# Notebook: Designing a Helical Binder for an Archease Surface

The target is an archease from an unclassified member of the Acidobacteriota, and the sequence used may be one domain of it. The binder is a 66-residue minibinder that meets it with two helices. Every structure and every binding outcome below is computed; nothing has been measured.

Target sequence: MPFRFIDHTGDVGFELEGGTLAELLSEAVAAFACTLTDRERLGSAESRELELAAPAPDLLLHALLEELLYLFERDGFLAREGRMELAGERPWRLRARLAGECRDPQRLPLKLLVKGITYHQLAVAERDGGFHGRVLLDI

Starting binder sequence: RRKLSKEERERFIEFLSENYDLDSERYIEKVRKDAGDDDFDEAEAYEDFSEKAREKYAEIIKKYLN

Backbone model:
């Protein structure tokens, strides 16, 4: 299972797994969509492109999720999926191609209101031949 | 944790400063939209952001710059 939700004792977020860092970041897009709405009903006819850089993989994960939240807050855009291209190390440079739609509240009600992406317990680690990530949300 | 080189430390500091500035701008924009023009106090919003940012950034600073 590429992601698993965290929801206990006021801590909400998710854990991620991927064979590569790019795959883990793609799973982060899917997990975020599932957190906010019924992703199975989310369309993919609209696109956005992001360019991000960070000095560490966990900071890159955080920056990606902050951009997803910002796009939602600004435009109502929710990404169903993301294609990730990574270049370099220290800093890691990401080009993300997001496919989704601007949400219609009557068709796609929110499951959860997210205020922010925390740095608390934020982690990306290489293990078991792949990558594991963890992020908590401010709700 | 591995000790950062001078160059690596400078890159982390630059990233954190840029991230702080962006977070600040977006926080102020959100507060302004939520409050409307008549109830918006920019100085109060900046102070509130800085208090929240201290806690938010303390963990990441400890992890990467100690």
């Amino acid at each position: 299972m590429p992601f698993r939700f965290i929801d206990h004792t006021g801590d909400v977020g998710f854990e991620l797994e991927g064979g590569t860092l790019a795959e883990l970041l793609s799973e982060a897009v899917a997990a975020f969509a599932c957190t906010l709405t019924d992703r199975e009903r989310l369309g993919s006819a609209e696109s956005r492109e992001l360019e991000l850089a960070a000095p560490a993989p966990d900071l890159l994960l955080h920056a990606l999720l902050e951009e997803l939240l910002y796009l939602f807050e600004r435009d109502g855009f929710l990404a169903r999926e993301g294609r990730m291209e990574l270049a370099g190390e220290r800093p890691w440079r990401l080009r993300a191609r997001l496919a989704g739609e601007c949400r219609d509240p009557q068709r796609l009600p929110l499951k959860l209101l997210v205020k922010g992406i925390t740095y608390h317990q934020l982690a990306v680690a290489e293990r078991d031949g792949g990558f594991h990530g963890r992020v908590l949300l401010d709700i | 944790r591995r000790k950062l080189s001078k160059e690596e430390r400078e890159r982390f500091i630059e990233f954190l400063s840029e991230n702080y500035d962006l977070d600040s701008e977006r926080y102020i924009e959100k507060v302004r939209k939520d409050a409307g023009d008549d109830d918006f106090d920019e100085a109060e919003a900046y102070e509130d952001f800085s208090e929240k940012a201290r806690e938010k950034y303390a963990e990441i600073i400890k992890k990467y710059l100690n």

The chemical problem is a mixed surface. One part is small and greasy: the target's Ala53, Ala54 and Pro55, with Leu59 on the neighbouring helix. Along that helix the character turns acidic, with Asp58, Glu66 and Glu67, and Tyr70 lies beyond. A third part is the loop from Thr118 to Leu122, which offers an aromatic ring at Tyr119 and a polar one at His120. A binder has to satisfy grease, negative charge and aromatic surface at once.

Each round makes one substitution in the parent, the best design so far, and compares the two. A substitution predicted to improve binding is carried forward; otherwise the parent stays.

## Round 1: R26A

Variant R26A, scored against the target: a large predicted loss in affinity. The parent stays.

Residue 26 sits on the binder's helix 1. In the parent, Arg26 forms a salt bridge with the target's Glu67 and lies against Tyr70. With Ala26, the model no longer settles on a trustworthy placement, so no new contacts can be read. The likely reason is that alanine has neither the charge to pair with Glu67 nor the length to cover Tyr70.

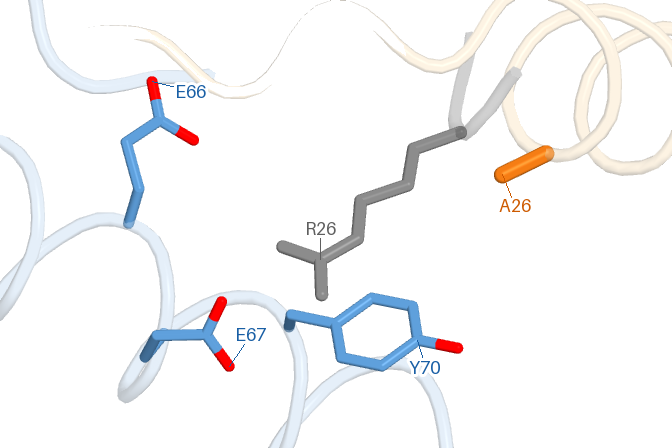
Close-up of R26A laid onto the earlier design's pose, with the old side chain gray, the new one orange and the target's Glu66, Glu67 and Tyr70 blue. Dashes in these pictures mark polar contacts in a single prediction; the text goes by what most predictions agree on, which may be fewer bonds.

## Round 2: R26D

Introducing R26D is predicted to lower binding to the target by a wide margin. The parent stays.

This is the same helix 1 position, where Arg26 pairs with the target's Glu67 and touches Tyr70. Aspartate reverses the charge, and again the predicted complex has no reliable arrangement. A negative side chain facing Glu66 and Glu67 probably meets repulsion where the arginine found a partner.

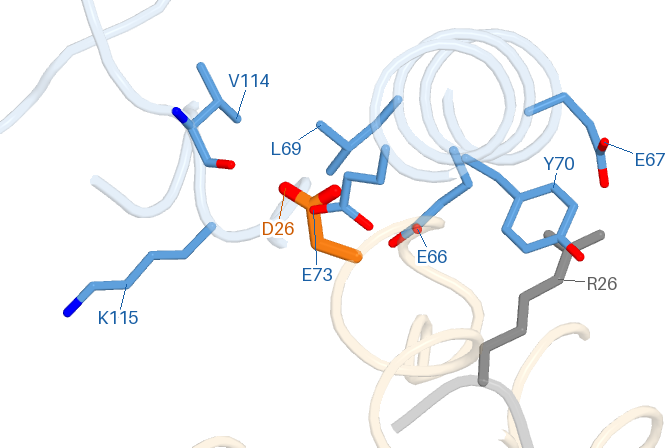
Close-up of R26D laid onto the earlier design's pose, with target residues including Glu66, Glu67, Tyr70 and Glu73.

## Round 3: K56F

Under the K56F variant, interaction with the target is predicted to be strongly disfavoured. The parent stays.

Lys56 is on the binder's helix 2, resting against the target's Tyr119. Phenylalanine might seem a natural companion for a tyrosine ring, yet the model finds no dependable pose for Phe56. One plausible cost is the loss of a positive charge close to an acidic stretch of the target.

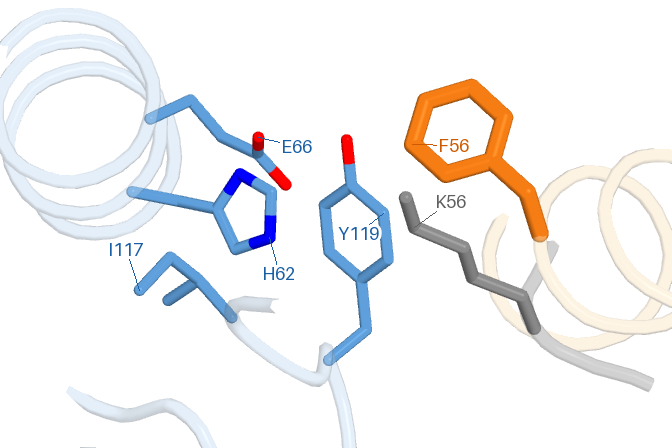
Close-up of K56F laid onto the earlier design's pose, with the target's His62, Glu66, Ile117 and Tyr119.

## Round 4: F12K

Here's what F12K is predicted to do to this binder: it lowers affinity. The parent stays.

Phe12, on helix 1, sits against the target's Pro55 and Leu59, both nonpolar. Once Lys12 replaces it, the binder's placement becomes uncertain. A charged side chain is probably a poor match for this greasy patch, which offers it no opposite charge among the residues Phe12 touches.

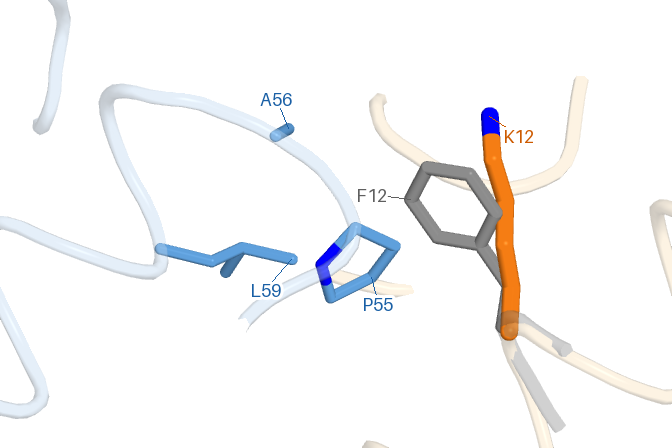
Close-up of F12K laid onto the earlier design's pose, with the target's Pro55, Ala56 and Leu59.

## Round 5: E8K

Variant E8K, scored against the target: no predicted change in affinity to speak of. The parent stays.

Glu8, near the start of helix 1, makes only a light contact with the target's Arg90. Lys8 makes no lasting contact at all. The binder shifts in the model, and elsewhere its Arg2 forms a salt bridge with the target's Glu67 while its Ser17 comes to rest on Pro55. Little was at stake at position 8 itself, which may be why the charge reversal costs so little.

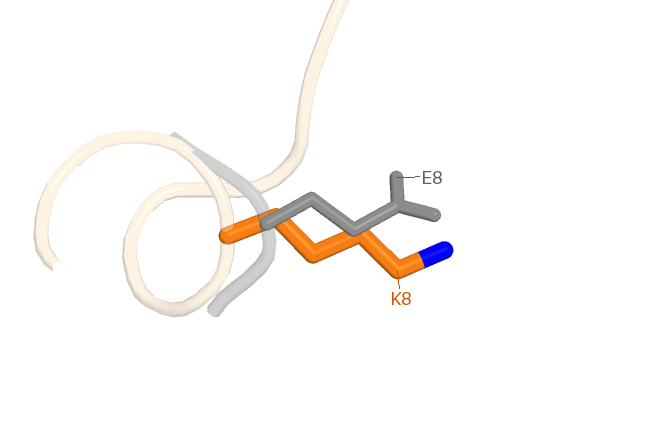
Close-up of E8K, with the old binder laid onto the new pose; no target residue is close enough to be drawn.

## Round 6: F12L

Introducing F12L is predicted to raise binding to the target. The substitution is carried forward, and the parent now has Leu12.

This returns to the helix 1 position that faces the target's Pro55 and Leu59. Phe12 rested firmly on both; the smaller Leu12 only grazes them. The contacts therefore don't explain the gain. What can be said is that leucine keeps the position nonpolar, in keeping with the patch it faces.

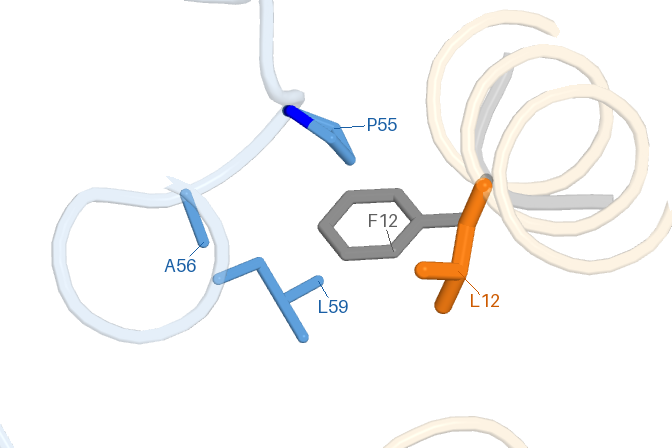
Close-up of F12L, with the target's Pro55, Ala56 and Leu59.

## Round 7: R26D

Under the R26D variant, now tried in the parent with Leu12, interaction with the target is predicted to be strongly disfavoured. The parent stays.

Arg26 still holds its salt bridge to the target's Glu67 and its contact with Tyr70. Asp26 leaves the model without a credible binding pose, as it did in the earlier background. Like charges facing each other remain the simplest inference, and the change at position 12 does not relieve them.

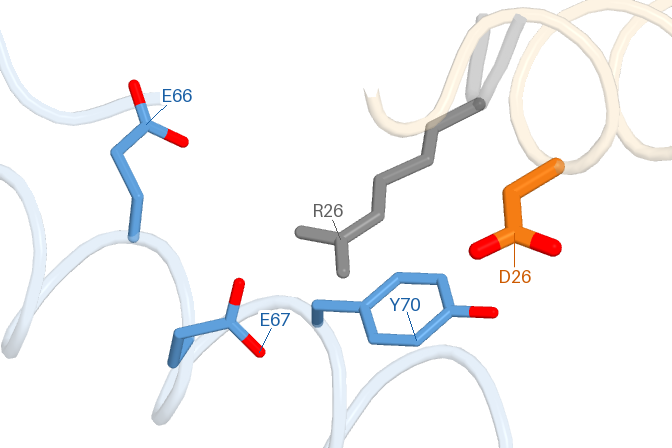
Close-up of R26D laid onto the earlier design's pose, with the target's Glu66, Glu67 and Tyr70.

## Round 8: F15D

Here's what F15D is predicted to do to this binder: it lowers affinity severely. The parent stays.

Phe15 lies on helix 1 and covers the target's Ala54, Pro55 and Leu59. Asp15 is smaller and negatively charged, and the predicted complex loses its definition. An acid here probably gives up nonpolar contact without finding anything to compensate.

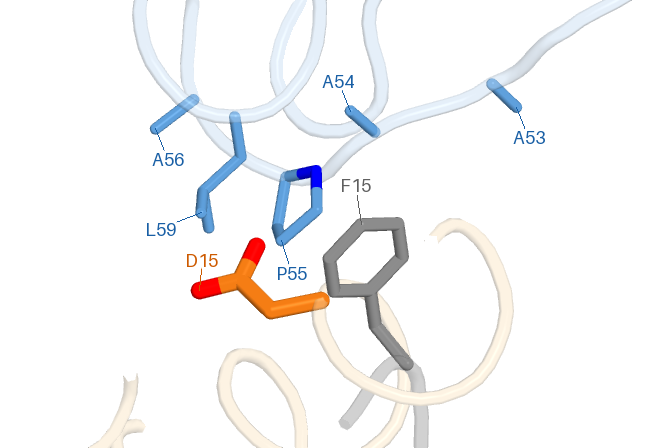
Close-up of F15D laid onto the earlier design's pose, with the target's Ala53, Ala54, Pro55, Ala56 and Leu59.

## Round 9: R26A

Variant R26A, scored against the target in the Leu12 parent: a predicted loss in affinity. The parent stays.

The arginine's salt bridge to the target's Glu67 and its contact with Tyr70 both disappear. Ala26 has no stable contact with the target, and the binder takes up a different pose. The neutral, short side chain likely fails to anchor this end of helix 1.

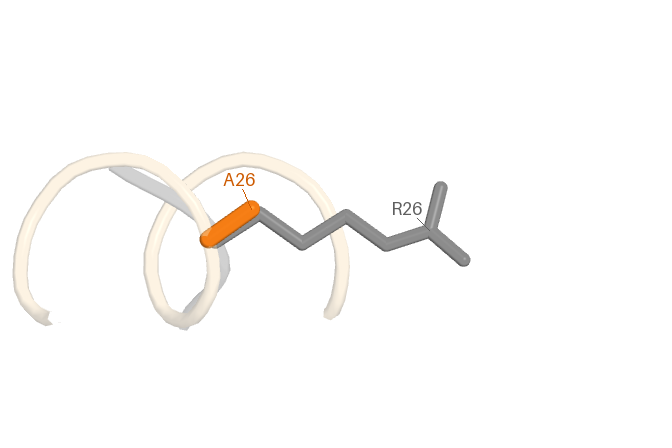
Close-up of R26A, with the old binder laid onto the new pose; no target residue is close enough to be drawn.

## Round 10: D23M

Introducing D23M is predicted to raise binding to the target. It is carried forward, so the parent now has Leu12 and Met23.

Asp23, on helix 1, sits near the target's Glu66, negative beside negative. Met23 instead rests against that same glutamate. Elsewhere the binder's Tyr57 gains contact with the target's Tyr119, and its Tyr64 with Ala56. Removing a like-charge clash is the likeliest benefit, though the added contacts may share in it.

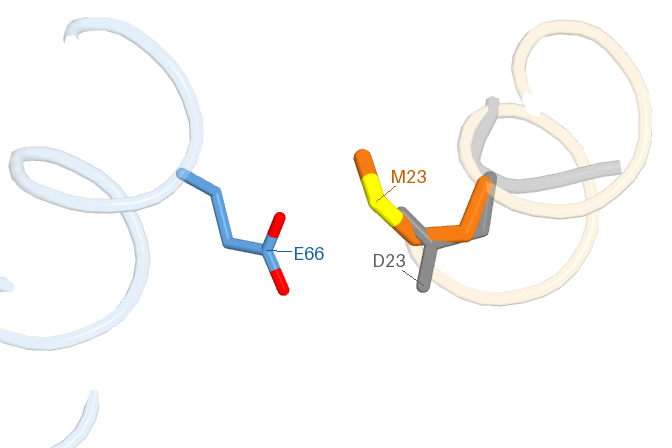
Close-up of D23M, with the target's Glu66.

## Round 11: K56V

Under the K56V variant, interaction with the target is predicted to be disfavoured. The parent stays.

In this parent, Lys56 on helix 2 forms a salt bridge with the target's Glu66 as well as touching Tyr119. Val56 keeps the tyrosine contact but cannot pair with the acid. The binder's Glu8 and Arg11 gain contacts with the target's Arg90, while Asn19 and Tyr57 lose theirs with Tyr119, and Lys30 loses its salt bridge to Glu73. The missing charge at position 56 is probably part of the cost, but the other changes prevent a clean assignment.

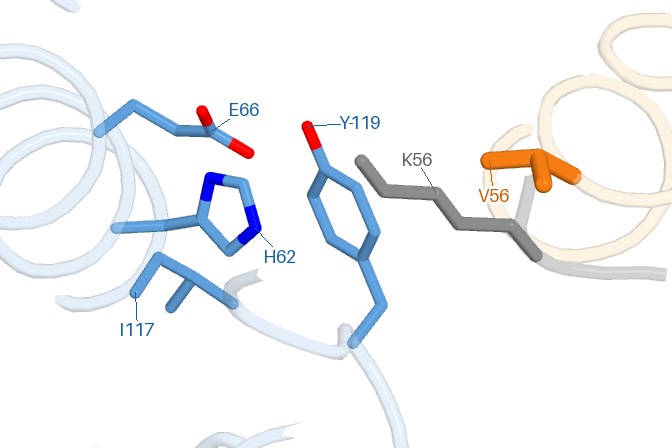
Close-up of K56V, with the target's His62, Glu66, Ile117 and Tyr119.

## Round 12: N19D

Here's what N19D is predicted to do to this binder: it lowers affinity. The parent stays.

Asn19, on helix 1, hydrogen-bonds to the target's Tyr119, and Asp19 does the same. The listed contacts thus fail to explain the loss. The one clear chemical difference is a new negative charge, which may be unwelcome opposite a target surface already rich in acids.

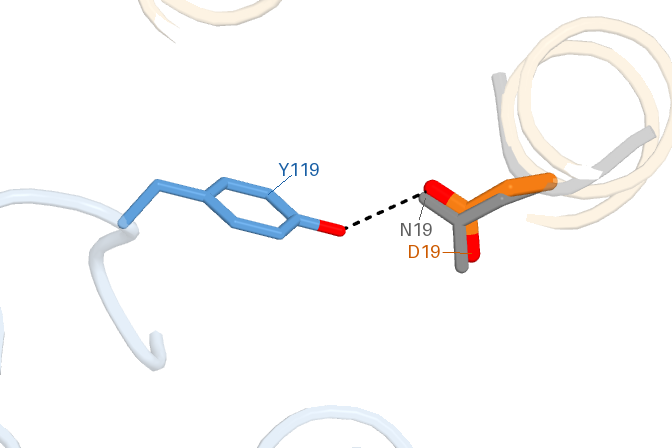
Close-up of N19D, with the target's Tyr119.

## Round 13: E59N

Variant E59N, scored against the target: a predicted loss in affinity. The parent stays.

Glu59, on helix 2, hydrogen-bonds to the target's His120, lies against it, and also hydrogen-bonds to the backbone of Gln121. Asn59 holds none of this steadily. Asparagine is shorter and uncharged, so it probably cannot replace the glutamate on this loop. Contacts made by the binder's Lys30, Tyr57 and Ile60 with the target's Glu73, Tyr119 and Leu59 are lost too, and may add to the penalty.

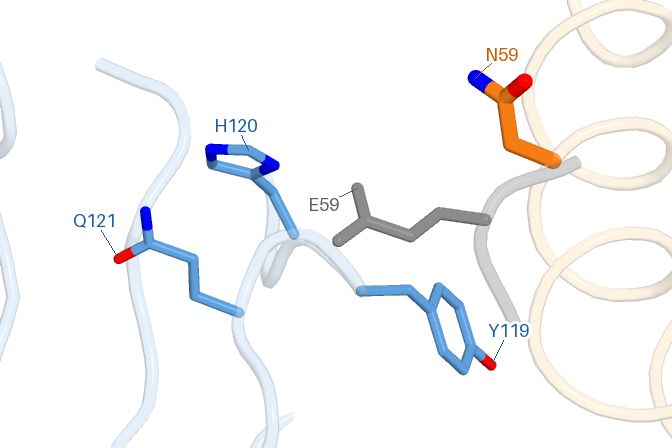
Close-up of E59N, with the target's Tyr119, His120 and Gln121.

## Round 14: F15E

Introducing F15E is predicted to lower binding to the target. The parent stays.

Phe15 covers the target's Ala54, Pro55 and Leu59. Glu15 touches Pro91 instead, and the whole binder shifts. Its Leu12, Leu16 and Asn19 find new contacts with Arg90 or Pro55, but Asn19 loses its hydrogen bond to Tyr119, Arg26 its contact with Tyr70, and Lys56 its salt bridge to Glu66. A charged side chain probably suits the small nonpolar pocket badly, even with glutamate's extra length.

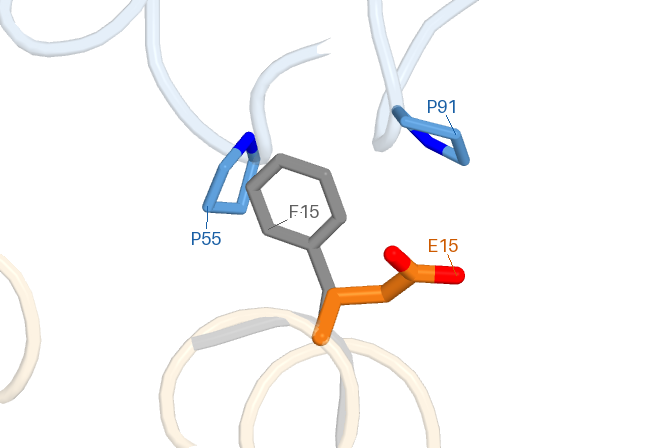
Close-up of F15E, with the old binder laid onto the new pose and the target's Pro55 and Pro91.

## Round 15: I60S

Under the I60S variant, interaction with the target is predicted to be strongly disfavoured. The parent stays.

Ile60, on helix 2, bridges the target's Leu59 and Tyr119. Ser60 reaches neither reliably. The pose moves, and the binder's Lys56 and Glu59 lose their contacts with Glu66 and His120. A small polar side chain likely leaves too little nonpolar surface between the target's helix and loop.

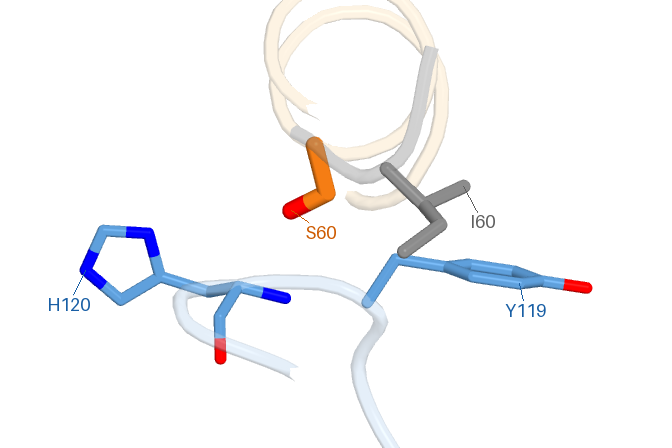
Close-up of I60S, with the old binder laid onto the new pose and the target's Tyr119 and His120.

## Round 16: Y64F

Here's what Y64F is predicted to do to this binder: it lowers affinity by a large amount. The parent stays.

Tyr64, on helix 2, hydrogen-bonds to the target's Asp58 and rests against Ala56, Asp58 and Leu59. Phe64 still touches Asp58 and Leu59, but it lacks the hydroxyl group, and the hydrogen bond goes. That loss is a reasonable suspect, though not the only one: the binder's Asn19, Lys30 and Lys63 also lose polar contacts with Tyr119, Glu73 and Asp58.

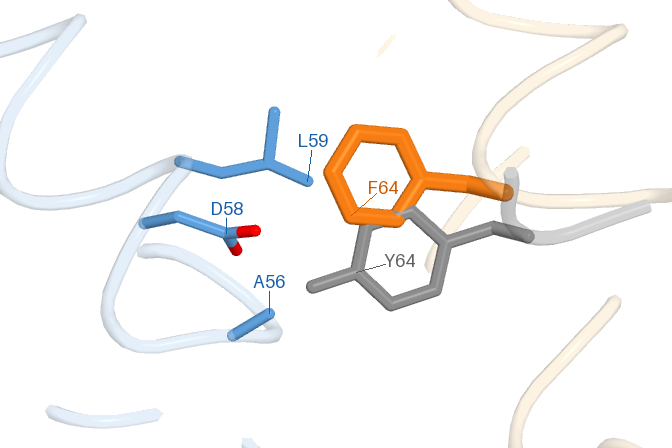
Close-up of Y64F, with the target's Ala56, Asp58 and Leu59.

## Round 17: I60Y

Variant I60Y, scored against the target: a predicted gain in affinity. It is carried forward, and the parent now has Leu12, Met23 and Tyr60.

Tyr60 keeps the contacts that Ile60 made with the target's Leu59 and Tyr119. The binder's Lys63 also comes to rest on Leu122. Against that, Asn19, Lys30 and Glu59 lose polar contacts with Tyr119, Glu73 and His120. The tally is mixed, so the contacts alone do not settle the matter; a larger aromatic surface between a leucine and a tyrosine may be what helps.

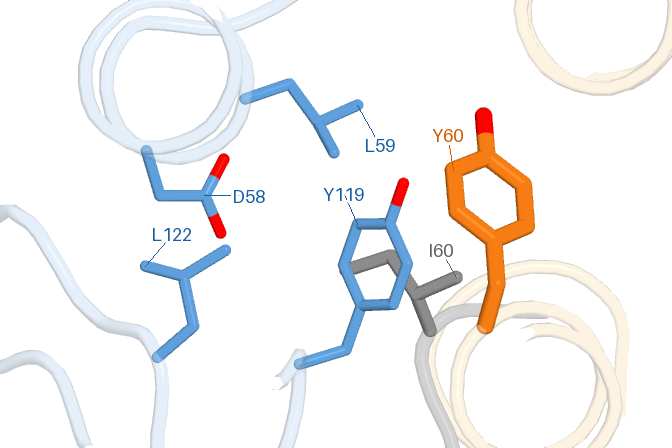
Close-up of I60Y, with the target's Asp58, Leu59, Tyr119 and Leu122.

## Round 18: R26E

Introducing R26E is predicted to lower binding to the target substantially. The parent stays.

Arg26 continues to pair with the target's Glu67 and to cover Tyr70. Glu26 is longer than the aspartate tried before, but it carries the same negative charge, and the model cannot place the binder with confidence. Repulsion from the target's acids again seems the likeliest cause.

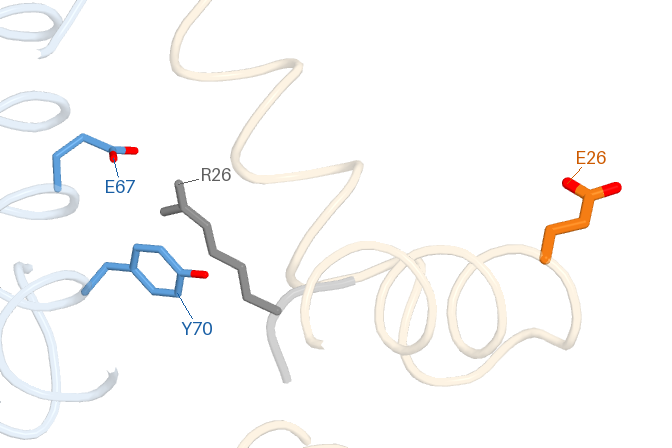
Close-up of R26E laid onto the earlier design's pose, with the target's Glu67 and Tyr70.

## Round 19: E59R

Under the E59R variant, interaction with the target is predicted to be strongly disfavoured. The parent stays.

With Tyr60 in place, Glu59 has only slight contact with the target's Thr118, Tyr119 and His120. Arg59 actually sits more firmly against His120. Meanwhile the binder's Asn19 loses a hydrogen bond to Glu66, and Lys63 its contact with Leu122. These losses may contribute, but the contacts don't account for so large a drop.

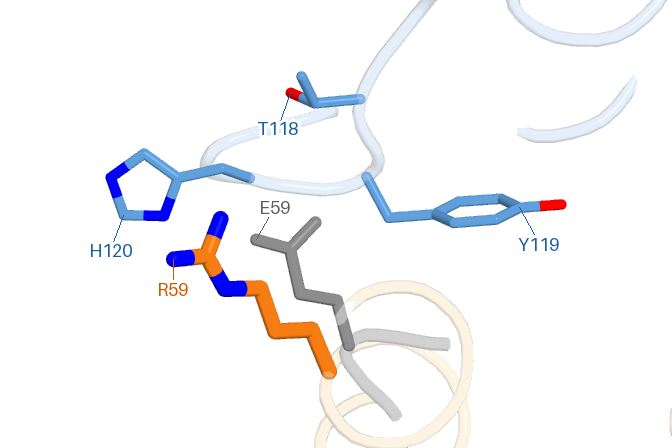
Close-up of E59R, with the target's Thr118, Tyr119 and His120.

## The resulting design

The best design combines F12L, D23M and I60Y, and is predicted to bind far better than the start. Its modelled interface is confident.

Final binder sequence: RRKLSKEERERLIEFLSENYDLMSERYIEKVRKDAGDDDFDEAEAYEDFSEKAREKYAEYIKKYLN

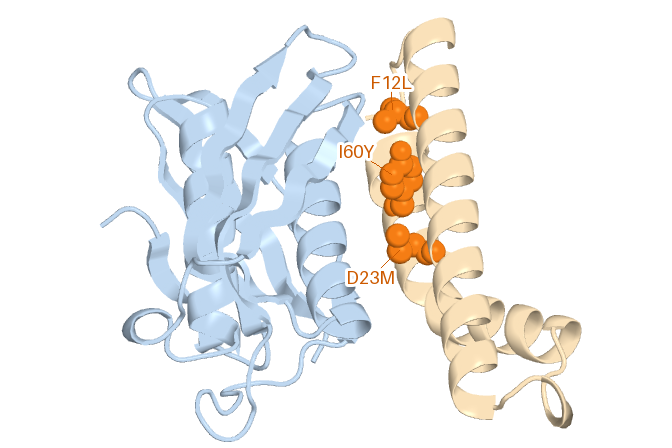
The whole final complex, with the target pale blue, the binder pale orange and the side chains that differ from the start shown as orange spheres.

## What this target wants from a binder

The predictions favor matching each part of the surface with its own chemistry.

Against the target's Ala54, Pro55 and Leu59, they favor nonpolar side chains from helix 1. Phenylalanine at position 15 outranks both acids tried there. At position 12, leucine is preferred to phenylalanine, and lysine does worse than phenylalanine, so greasy character matters but more bulk is not automatically better.

Against the acidic helix, they favor positive or neutral side chains. Arg26 is the clearest case: alanine, aspartate and glutamate all lose, and the arginine pairs with Glu67 while covering Tyr70. Lys56 outranks phenylalanine and valine, and in the final model it bridges to Glu66. At position 23, methionine is favored over an aspartate that sat beside Glu66, and at 19 asparagine is favored over aspartate. Added negative charge facing this helix is the thing to avoid.

Between Leu59 and Tyr119, position 60 calls for a substantial side chain: tyrosine ranks above isoleucine, and serine fares badly. Next to it, Tyr64 is favored over phenylalanine, probably in part for its hydrogen bond to Asp58.

Near His120, glutamate at 59 is favored over asparagine and arginine, although its contacts are slight in the later parent and the reason remains open. Position 8 appears tolerant, at least of a change from glutamate to lysine. Lys63 touches Leu122 in the final model, but no substitution tests it, so its importance is unproven.